Client: Which surface of the target does the binder cover? The target is a DUF4351 domain-containing protein from Nocardia asteroides.

Target sequence: MSEPEALVTTADRLRAEGELRGRAEGEARGEVRGVVKTLLNQLRLKFGVVPEDVVETVRVADPDDLNRWAGQILTADTIEETLR

Starting minibinder: SIQDIIDYLEEVLEQEEIDAKQVAKELEELAKGLSPKVQKVIGIASLFLKPLGEEVNPPNPDSGPRWFTRIILEVIREVKEEEENQ

Predicted structure:
Amino acid sequence: MSEPEALVTTADRLRAEGELRGRAEGEARGEVRGVVKTLLNQLRLKFGVVPEDVVETVRVADPDDLNRWAGQILTADTIEETLR
Amino acid sequence: SIQDIIDYLEEVLEQEEIDAKQVAKELEELAKGLSPKVQKVIGIASLFLKPLGEEVNPPNPDSGPRWFTRIILEVIREVKEEEENQ
């Protein structure tokens, strides 16, 4: 296989891989953002006023924390207990 | 029984579409006569499900209704284990 053809094939493959990785990361961020929005609405529904520092804590949290907090909101009596 | 709630939620999660208001209503019925802790958890879960409505772009594992139904299931499983270990 000639070098020019191999270089074109390699460049095409790298571009396709970059596009797929970028799309997957964008979809993952969109799904986390949806969970963040839902959890913040639930905090507002259950507790009323949600302090801005709590809003920011939820917005930057990783998915494992978001899932844990979503379960804790069902049993906790305070925002502090929910986010513990 | 609490196992009936678990069985129902597992069935809901296998469906192509989730109607959060319907799930809330069924959970309220299934929780009747169960422990105070189960009734409290289900009451709050029902309160949170009703505003979520129908699942957007089903089947979507991370949609609001599907994601939160999965969370309820995990919490109810934990409650069942706690009550069995009393």

Consultant: A mostly helical face, running from the target's Glu31 to Lys46 and from Asn67 to Asp77, covered by the binder's third and fourth helices and the loop between them. Every structure and binding outcome here is computed, not measured. Each design is compared with the reference, the best so far, initially the starting sequence.

Client: Would leucine in place of both Lys40 and Ile44 loosen the binder's hold?

Consultant: Very likely; predicted binding falls sharply, with no reliable pose. In the reference's third helix, Lys40 forms a salt bridge with the target's Asp77, and Ile44 rests against its Lys46 and Leu74. Leucine cannot pair charges and branches differently from isoleucine, so either edit could be responsible.

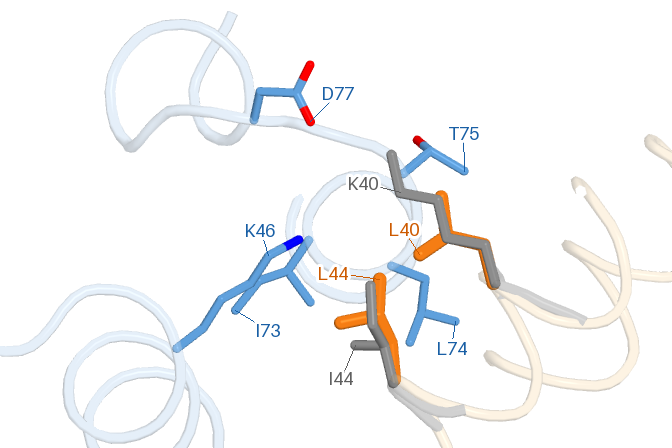
Leucines 40 and 44 overlaid on the earlier pose near the target's Lys46, Leu74 and Asp77, with old side chains gray, new ones orange and target residues blue. Here and below, any dashes link polar atoms that lie close in one sampled model; the description keeps to bonds found in a majority of the models.

Client: Is serine in place of Pro51, with threonine in place of Ile72, good or bad news?

Consultant: Good news: predicted binding rises, and this becomes the reference. Before and after, these helix positions only graze the target's Leu45 and Leu74, respectively. The gain appears at the binder's Ser63, which now meets the target's Gly34 and Val35 and makes a backbone hydrogen bond with Thr38. Removing a helix proline may let the chain settle differently, but neither edit is isolated.

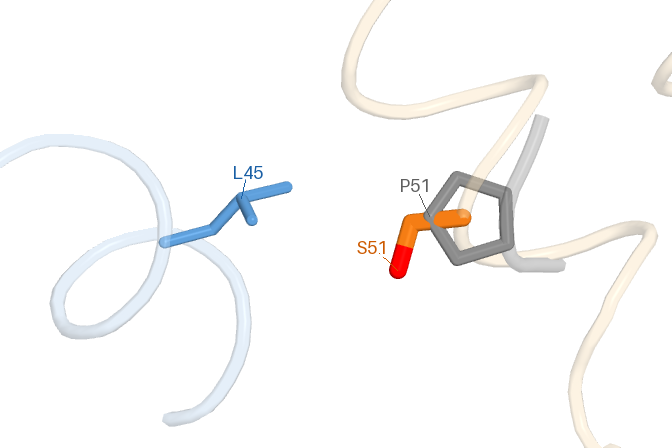
Serine in place of Pro51, beside the target's Leu45.

Client: Is binding preserved with phenylalanine in place of Ala45 and leucine in place of Phe48?

Consultant: No, it is predicted to drop steeply, leaving no trustworthy pose. Phe48, in the third helix, nestles among the target's Gln42, Leu45, Lys46, Ile73 and Leu74. Leucine may underfill that site, while a ring could be crowded where Ala45 just brushes Leu74.

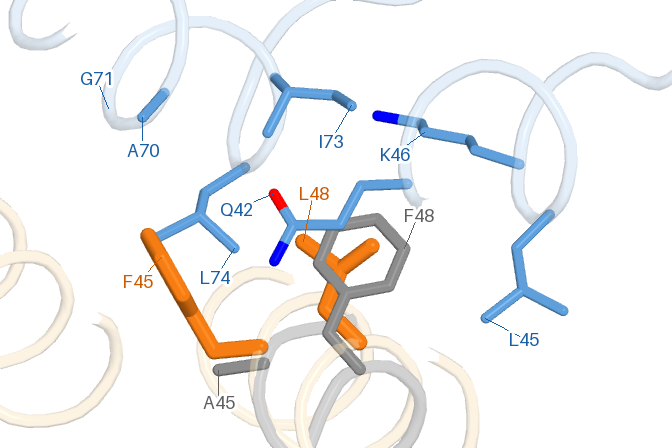
Phenylalanine 45 and leucine 48 overlaid on the earlier pose, near the target's Leu45, Ile73 and Leu74.

Client: Would you keep or drop tyrosine in place of Phe68, with alanine in place of Val75?

Consultant: Drop it; modelled binding is far weaker. In the fourth helix, tyrosine gains the target's Thr38 and a hydrogen bond to Gln42, but gives up Leu74. Alanine still reaches Leu74 but loses Gly71, and the binder's Ser63 and Ile71 shed contacts too. The new hydrogen bond apparently cannot repay the lost packing.

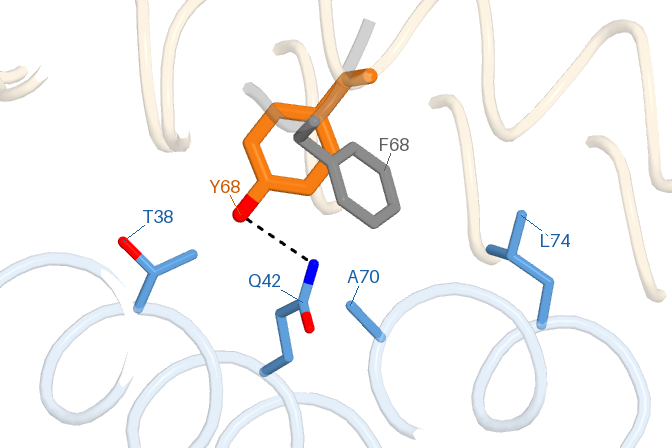
Tyrosine in place of Phe68, among the target's Thr38, Gln42 and Leu74.

Client: What's the outcome of phenylalanine in place of Pro58 and glutamate in place of Pro61?

Consultant: A predicted improvement, making this the reference. Neither loop proline has a lasting target contact, nor does the glutamate, but Phe58 lies across the target's Gly34, Val35 and Thr38. Glycine, lacking a side chain, plausibly leaves room for a ring. Ser63's contacts disappear, while the binder's Glu55 reaches the target's Lys37, Asn57 meets Gly30, and Val56 hydrogen-bonds to Gly34, backbone to backbone. Either proline's removal could help reshape the loop.

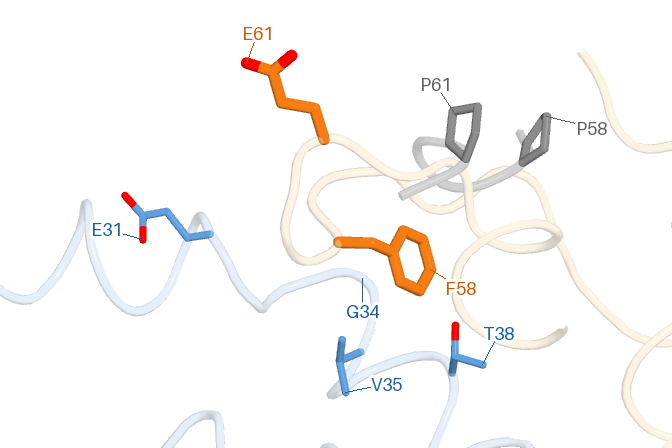
Phenylalanine 58 and glutamate 61 by the target's Gly34, Val35 and Thr38, with the old binder overlaid on the new pose.

Client: Suppose we put histidine in place of Trp67 and tyrosine in place of Ile71. An upgrade?

Consultant: No, a large predicted downgrade, without a dependable pose. From the fourth helix, Trp67 covers the target's Val35, Thr38 and Ala70 and hydrogen-bonds to its Asn67. Histidine offers much less nonpolar surface, and tyrosine may be too bulky where Ile71 meets Ala70.

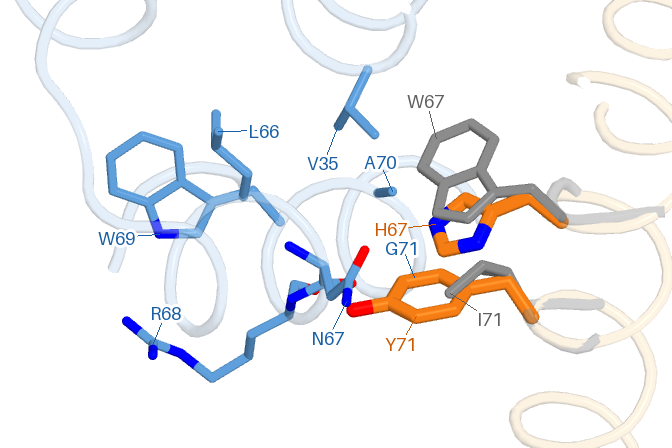
Histidine 67 and tyrosine 71 overlaid on the earlier pose, near the target's Val35, Asn67 and Ala70.

Client: Would methionine in place of Ala45 and isoleucine in place of Val56 compromise the hold?

Consultant: Yes, severely, in the prediction. Methionine, like alanine, only skims the target's Leu74, and position 56 loses its backbone bond to Gly34. The binder shifts, gaining contacts with the target's Thr75 and Leu45, but Phe48 leaves Leu74 and the loop leaves Gly30 and Lys37. Added bulk at either position may displace it.

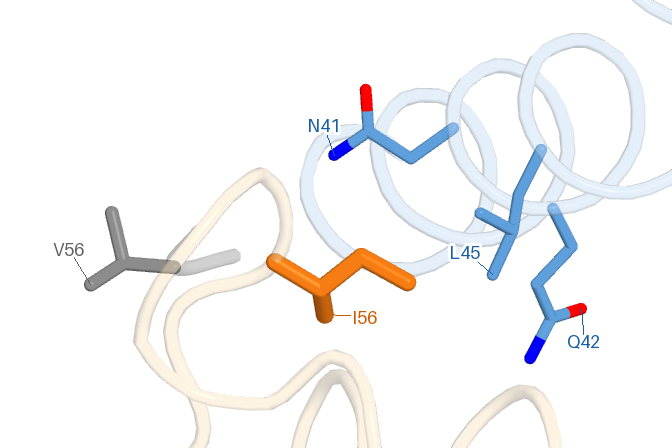
Isoleucine in place of Val56 with the target's Asn41, Gln42 and Leu45, the old binder overlaid on the new pose.

Client: What's the news on isoleucine in place of Phe58 and leucine in place of Pro59?

Consultant: Bad: predicted binding suffers. Isoleucine only brushes the surface the ring covers, and position 59 trades the target's Val35 for Glu31, a poorer partner for a nonpolar side chain. Both of the loop's backbone bonds to Gly34, from Val56 and Asn57, vanish.

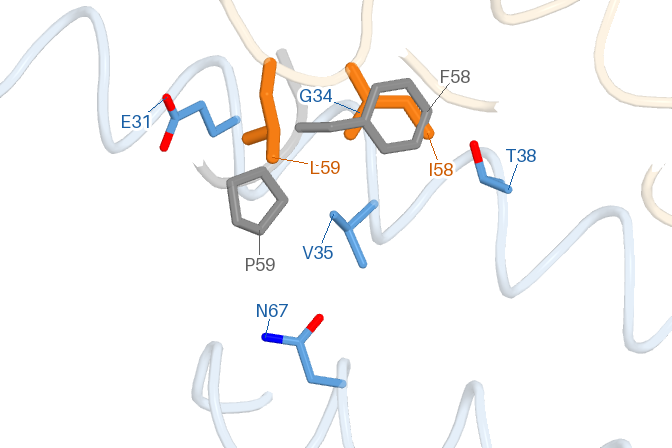
Isoleucine 58 and leucine 59 near the target's Glu31, Gly34, Val35 and Thr38.

Client: Does binding survive phenylalanine in place of Lys40 and glutamate in place of Leu52?

Consultant: It is predicted to be greatly reduced, and no convincing pose emerges. Phenylalanine cannot form the salt bridge to the target's Asp77, and glutamate adds charge where the loop's Leu52 lightly touches the target's Thr38 and Gln42. Both designs lacking Lys40 fare badly, though each carries a second edit.

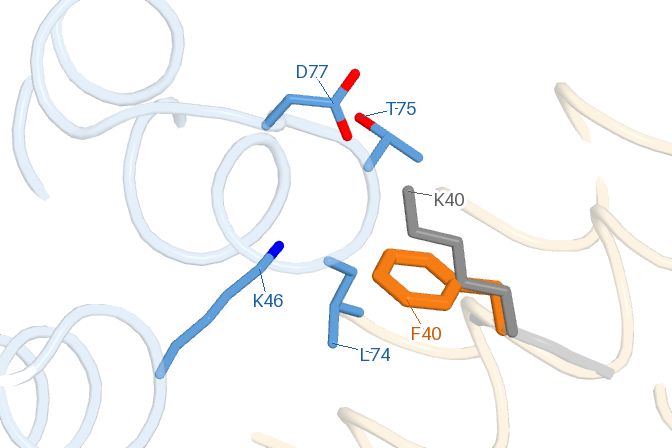
Phenylalanine in place of Lys40, overlaid on the earlier pose near the target's Asp77.

Client: Keep or drop methionine in place of Leu52, with isoleucine in place of Val75?

Consultant: Drop it; computed binding weakens. Both retain their target neighbors: Thr38 and Gln42, faintly, for position 52, and Gly71 and Leu74 for position 75. Yet the binder moves, picking up the target's Thr75 and Gln42 elsewhere while losing loop contacts at Gly30, Gly34 and Lys37. The edited residues' own contacts don't explain this.

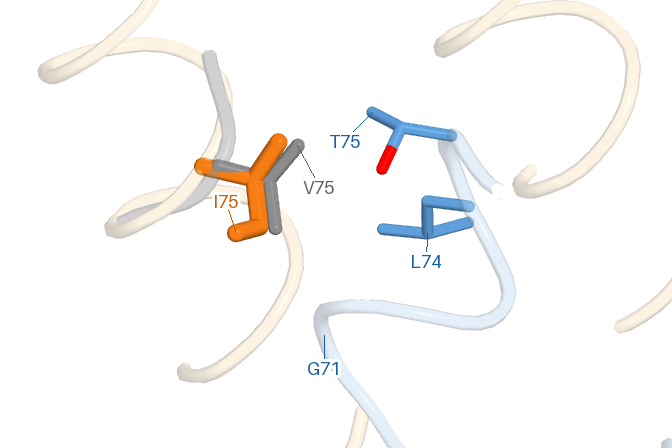
Isoleucine in place of Val75, beside the target's Gly71, Leu74 and Thr75.

Client: What comes of methionine in place of Phe48 and phenylalanine in place of Ile71?

Consultant: A large predicted reduction, with the binder's placement uncertain. Flexible methionine may not fill the site by the target's Leu45 and Ile73 as a flat ring does, and phenylalanine may crowd its Ala70.

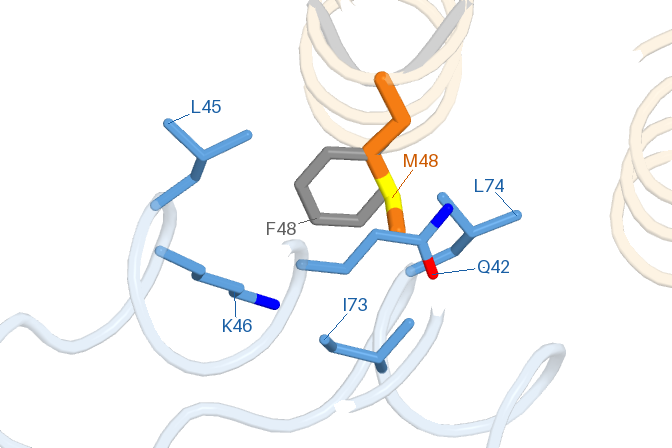
Methionine in place of Phe48, overlaid on the earlier pose near the target's Leu45, Ile73 and Leu74.

Client: Would tyrosine in place of Glu55 and isoleucine in place of Phe58 be an upgrade?

Consultant: No, a steep downgrade in modelled binding. Tyrosine gives up the target's Lys37, whose charge complements glutamate, and just grazes Asn41. Isoleucine makes no stable contact, and the binder's Val56 and Asn57 lose contacts too, suggesting the loop comes away.

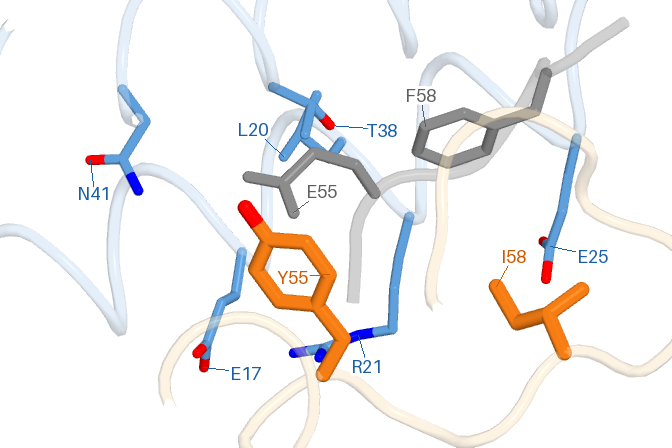
Tyrosine 55 and isoleucine 58 with target residues including Arg21, Thr38 and Asn41, the old binder overlaid on the new pose.

Client: Would tyrosine in place of Leu52 and histidine in place of Asn57 weaken the hold?

Consultant: Unlikely; the predicted hold stays about the same, and the reference stands. Tyrosine touches the target as lightly as leucine. Histidine loses Asn57's contacts with the target's Gly30, Glu31 and Gly34, and neighboring loop contacts go too. New ones may compensate: the binder's Ser63 meets Val35, and Asp62 meets Glu31 despite their like charges.

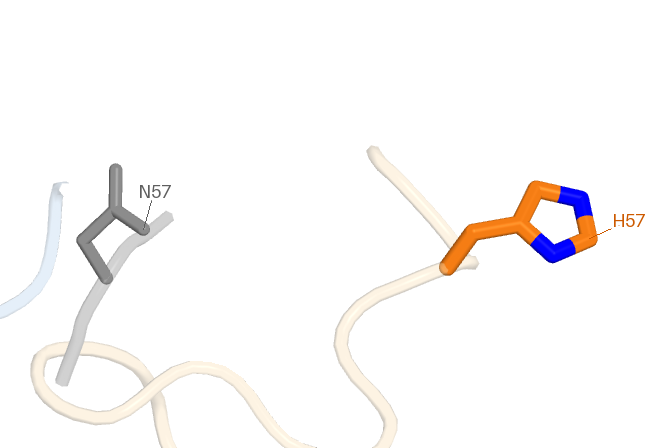
Histidine in place of Asn57, the old binder overlaid on the new pose, with no target residue near enough to draw.

Client: Good or bad news for glycine in place of Ala45 and tyrosine in place of Phe48?

Consultant: Very bad, by prediction, with no credible pose. Tyrosine keeps the ring but may bury a hydroxyl near the target's Leu45 and Ile73. Glycine removes the methyl next to its Leu74 and tends to destabilize helices.

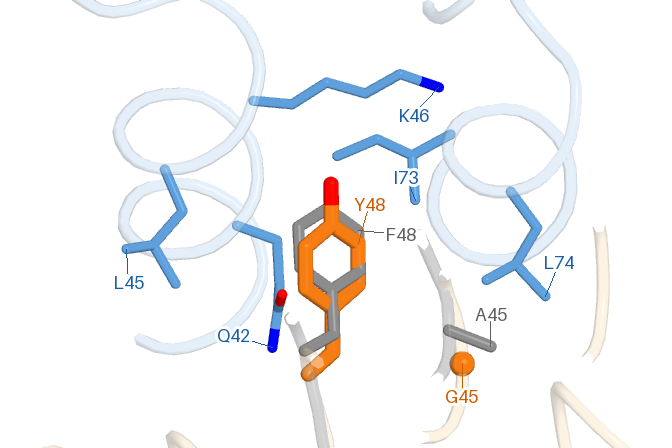
Glycine 45 and tyrosine 48 near the target's Leu45, Ile73 and Leu74.

Client: Is binding preserved with lysine in place of Glu55 and tyrosine in place of Phe58?

Consultant: No, it is expected to weaken. Lysine loses contact with the target's Lys37, perhaps through repulsion, while tyrosine only skims Gly34 and Thr38. The loop's backbone bonds to Gly34 also go.

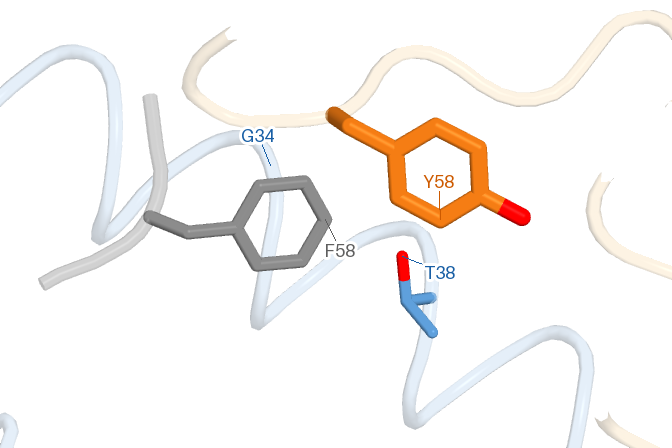
Tyrosine in place of Phe58 by the target's Gly34 and Thr38, with the old binder overlaid on the new pose.

Client: Would you keep isoleucine in place of Trp67, with methionine in place of Phe68?

Consultant: Drop it; predicted binding suffers greatly. Methionine still meets the target's Leu74, but isoleucine, smaller and lacking a side-chain hydrogen-bond donor, retains none of tryptophan's contacts. The binder shifts, gaining contacts at the target's Thr75 and Leu45 but losing others along the loop.

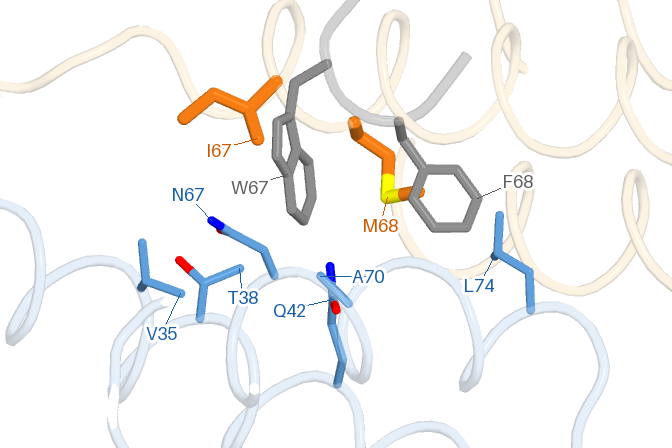
Isoleucine 67 and methionine 68 near the target's Val35, Thr38, Ala70 and Leu74.

Client: What's the outcome of tryptophan in place of Ala45 and methionine in place of Trp67?

Consultant: A severe predicted reduction, with no reliable pose. Methionine lacks the broad ring and its hydrogen bond to the target's Asn67, while tryptophan may not fit beside its Leu74.

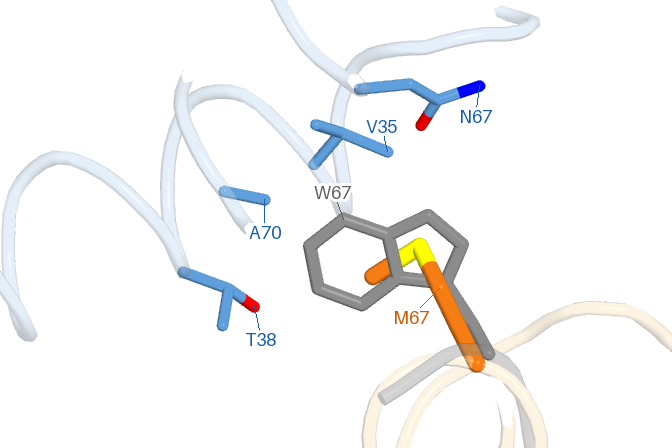
Methionine in place of Trp67, overlaid on the earlier pose near the target's Val35, Thr38, Asn67 and Ala70.

Client: Which design is best overall?

Consultant: The one carrying Ser51, Phe58, Glu61 and Thr72. Its predicted binding is far better than the start's, and its interface is modelled with confidence.

Final sequence: SIQDIIDYLEEVLEQEEIDAKQVAKELEELAKGLSPKVQKVIGIASLFLKSLGEEVNFPNEDSGPRWFTRITLEVIREVKEEEENQ

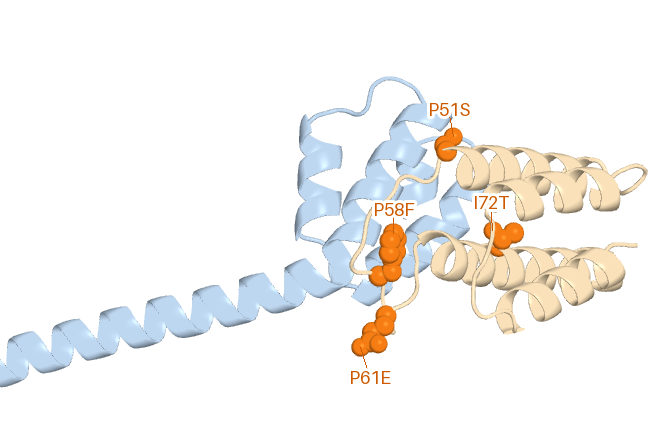
The final complex, target pale blue and binder pale orange, with side chains that differ from the start as orange spheres.

Client: What does this target want from a binder?

Consultant: The predictions favor three aromatic anchors: Phe48 in the site around the target's Leu45 and Ile73, Trp67 over its Val35 and Ala70, and Phe58 against its Gly34. The binder's Val41, Ile44, Phe68 and Val75 supply nonpolar packing around the target's Leu74. At the edges, Lys40 complements the target's Asp77, and Glu55 sits by its Lys37. The loop bonds to the backbone of Gly34, though another arrangement does about as well.

They disfavor shrinking the anchors, adding hydroxyls to the interface phenylalanines, losing those edge charges, replacing Ala45, or putting rings at binder position 71. All edits come in pairs, so these single-position preferences remain inferences.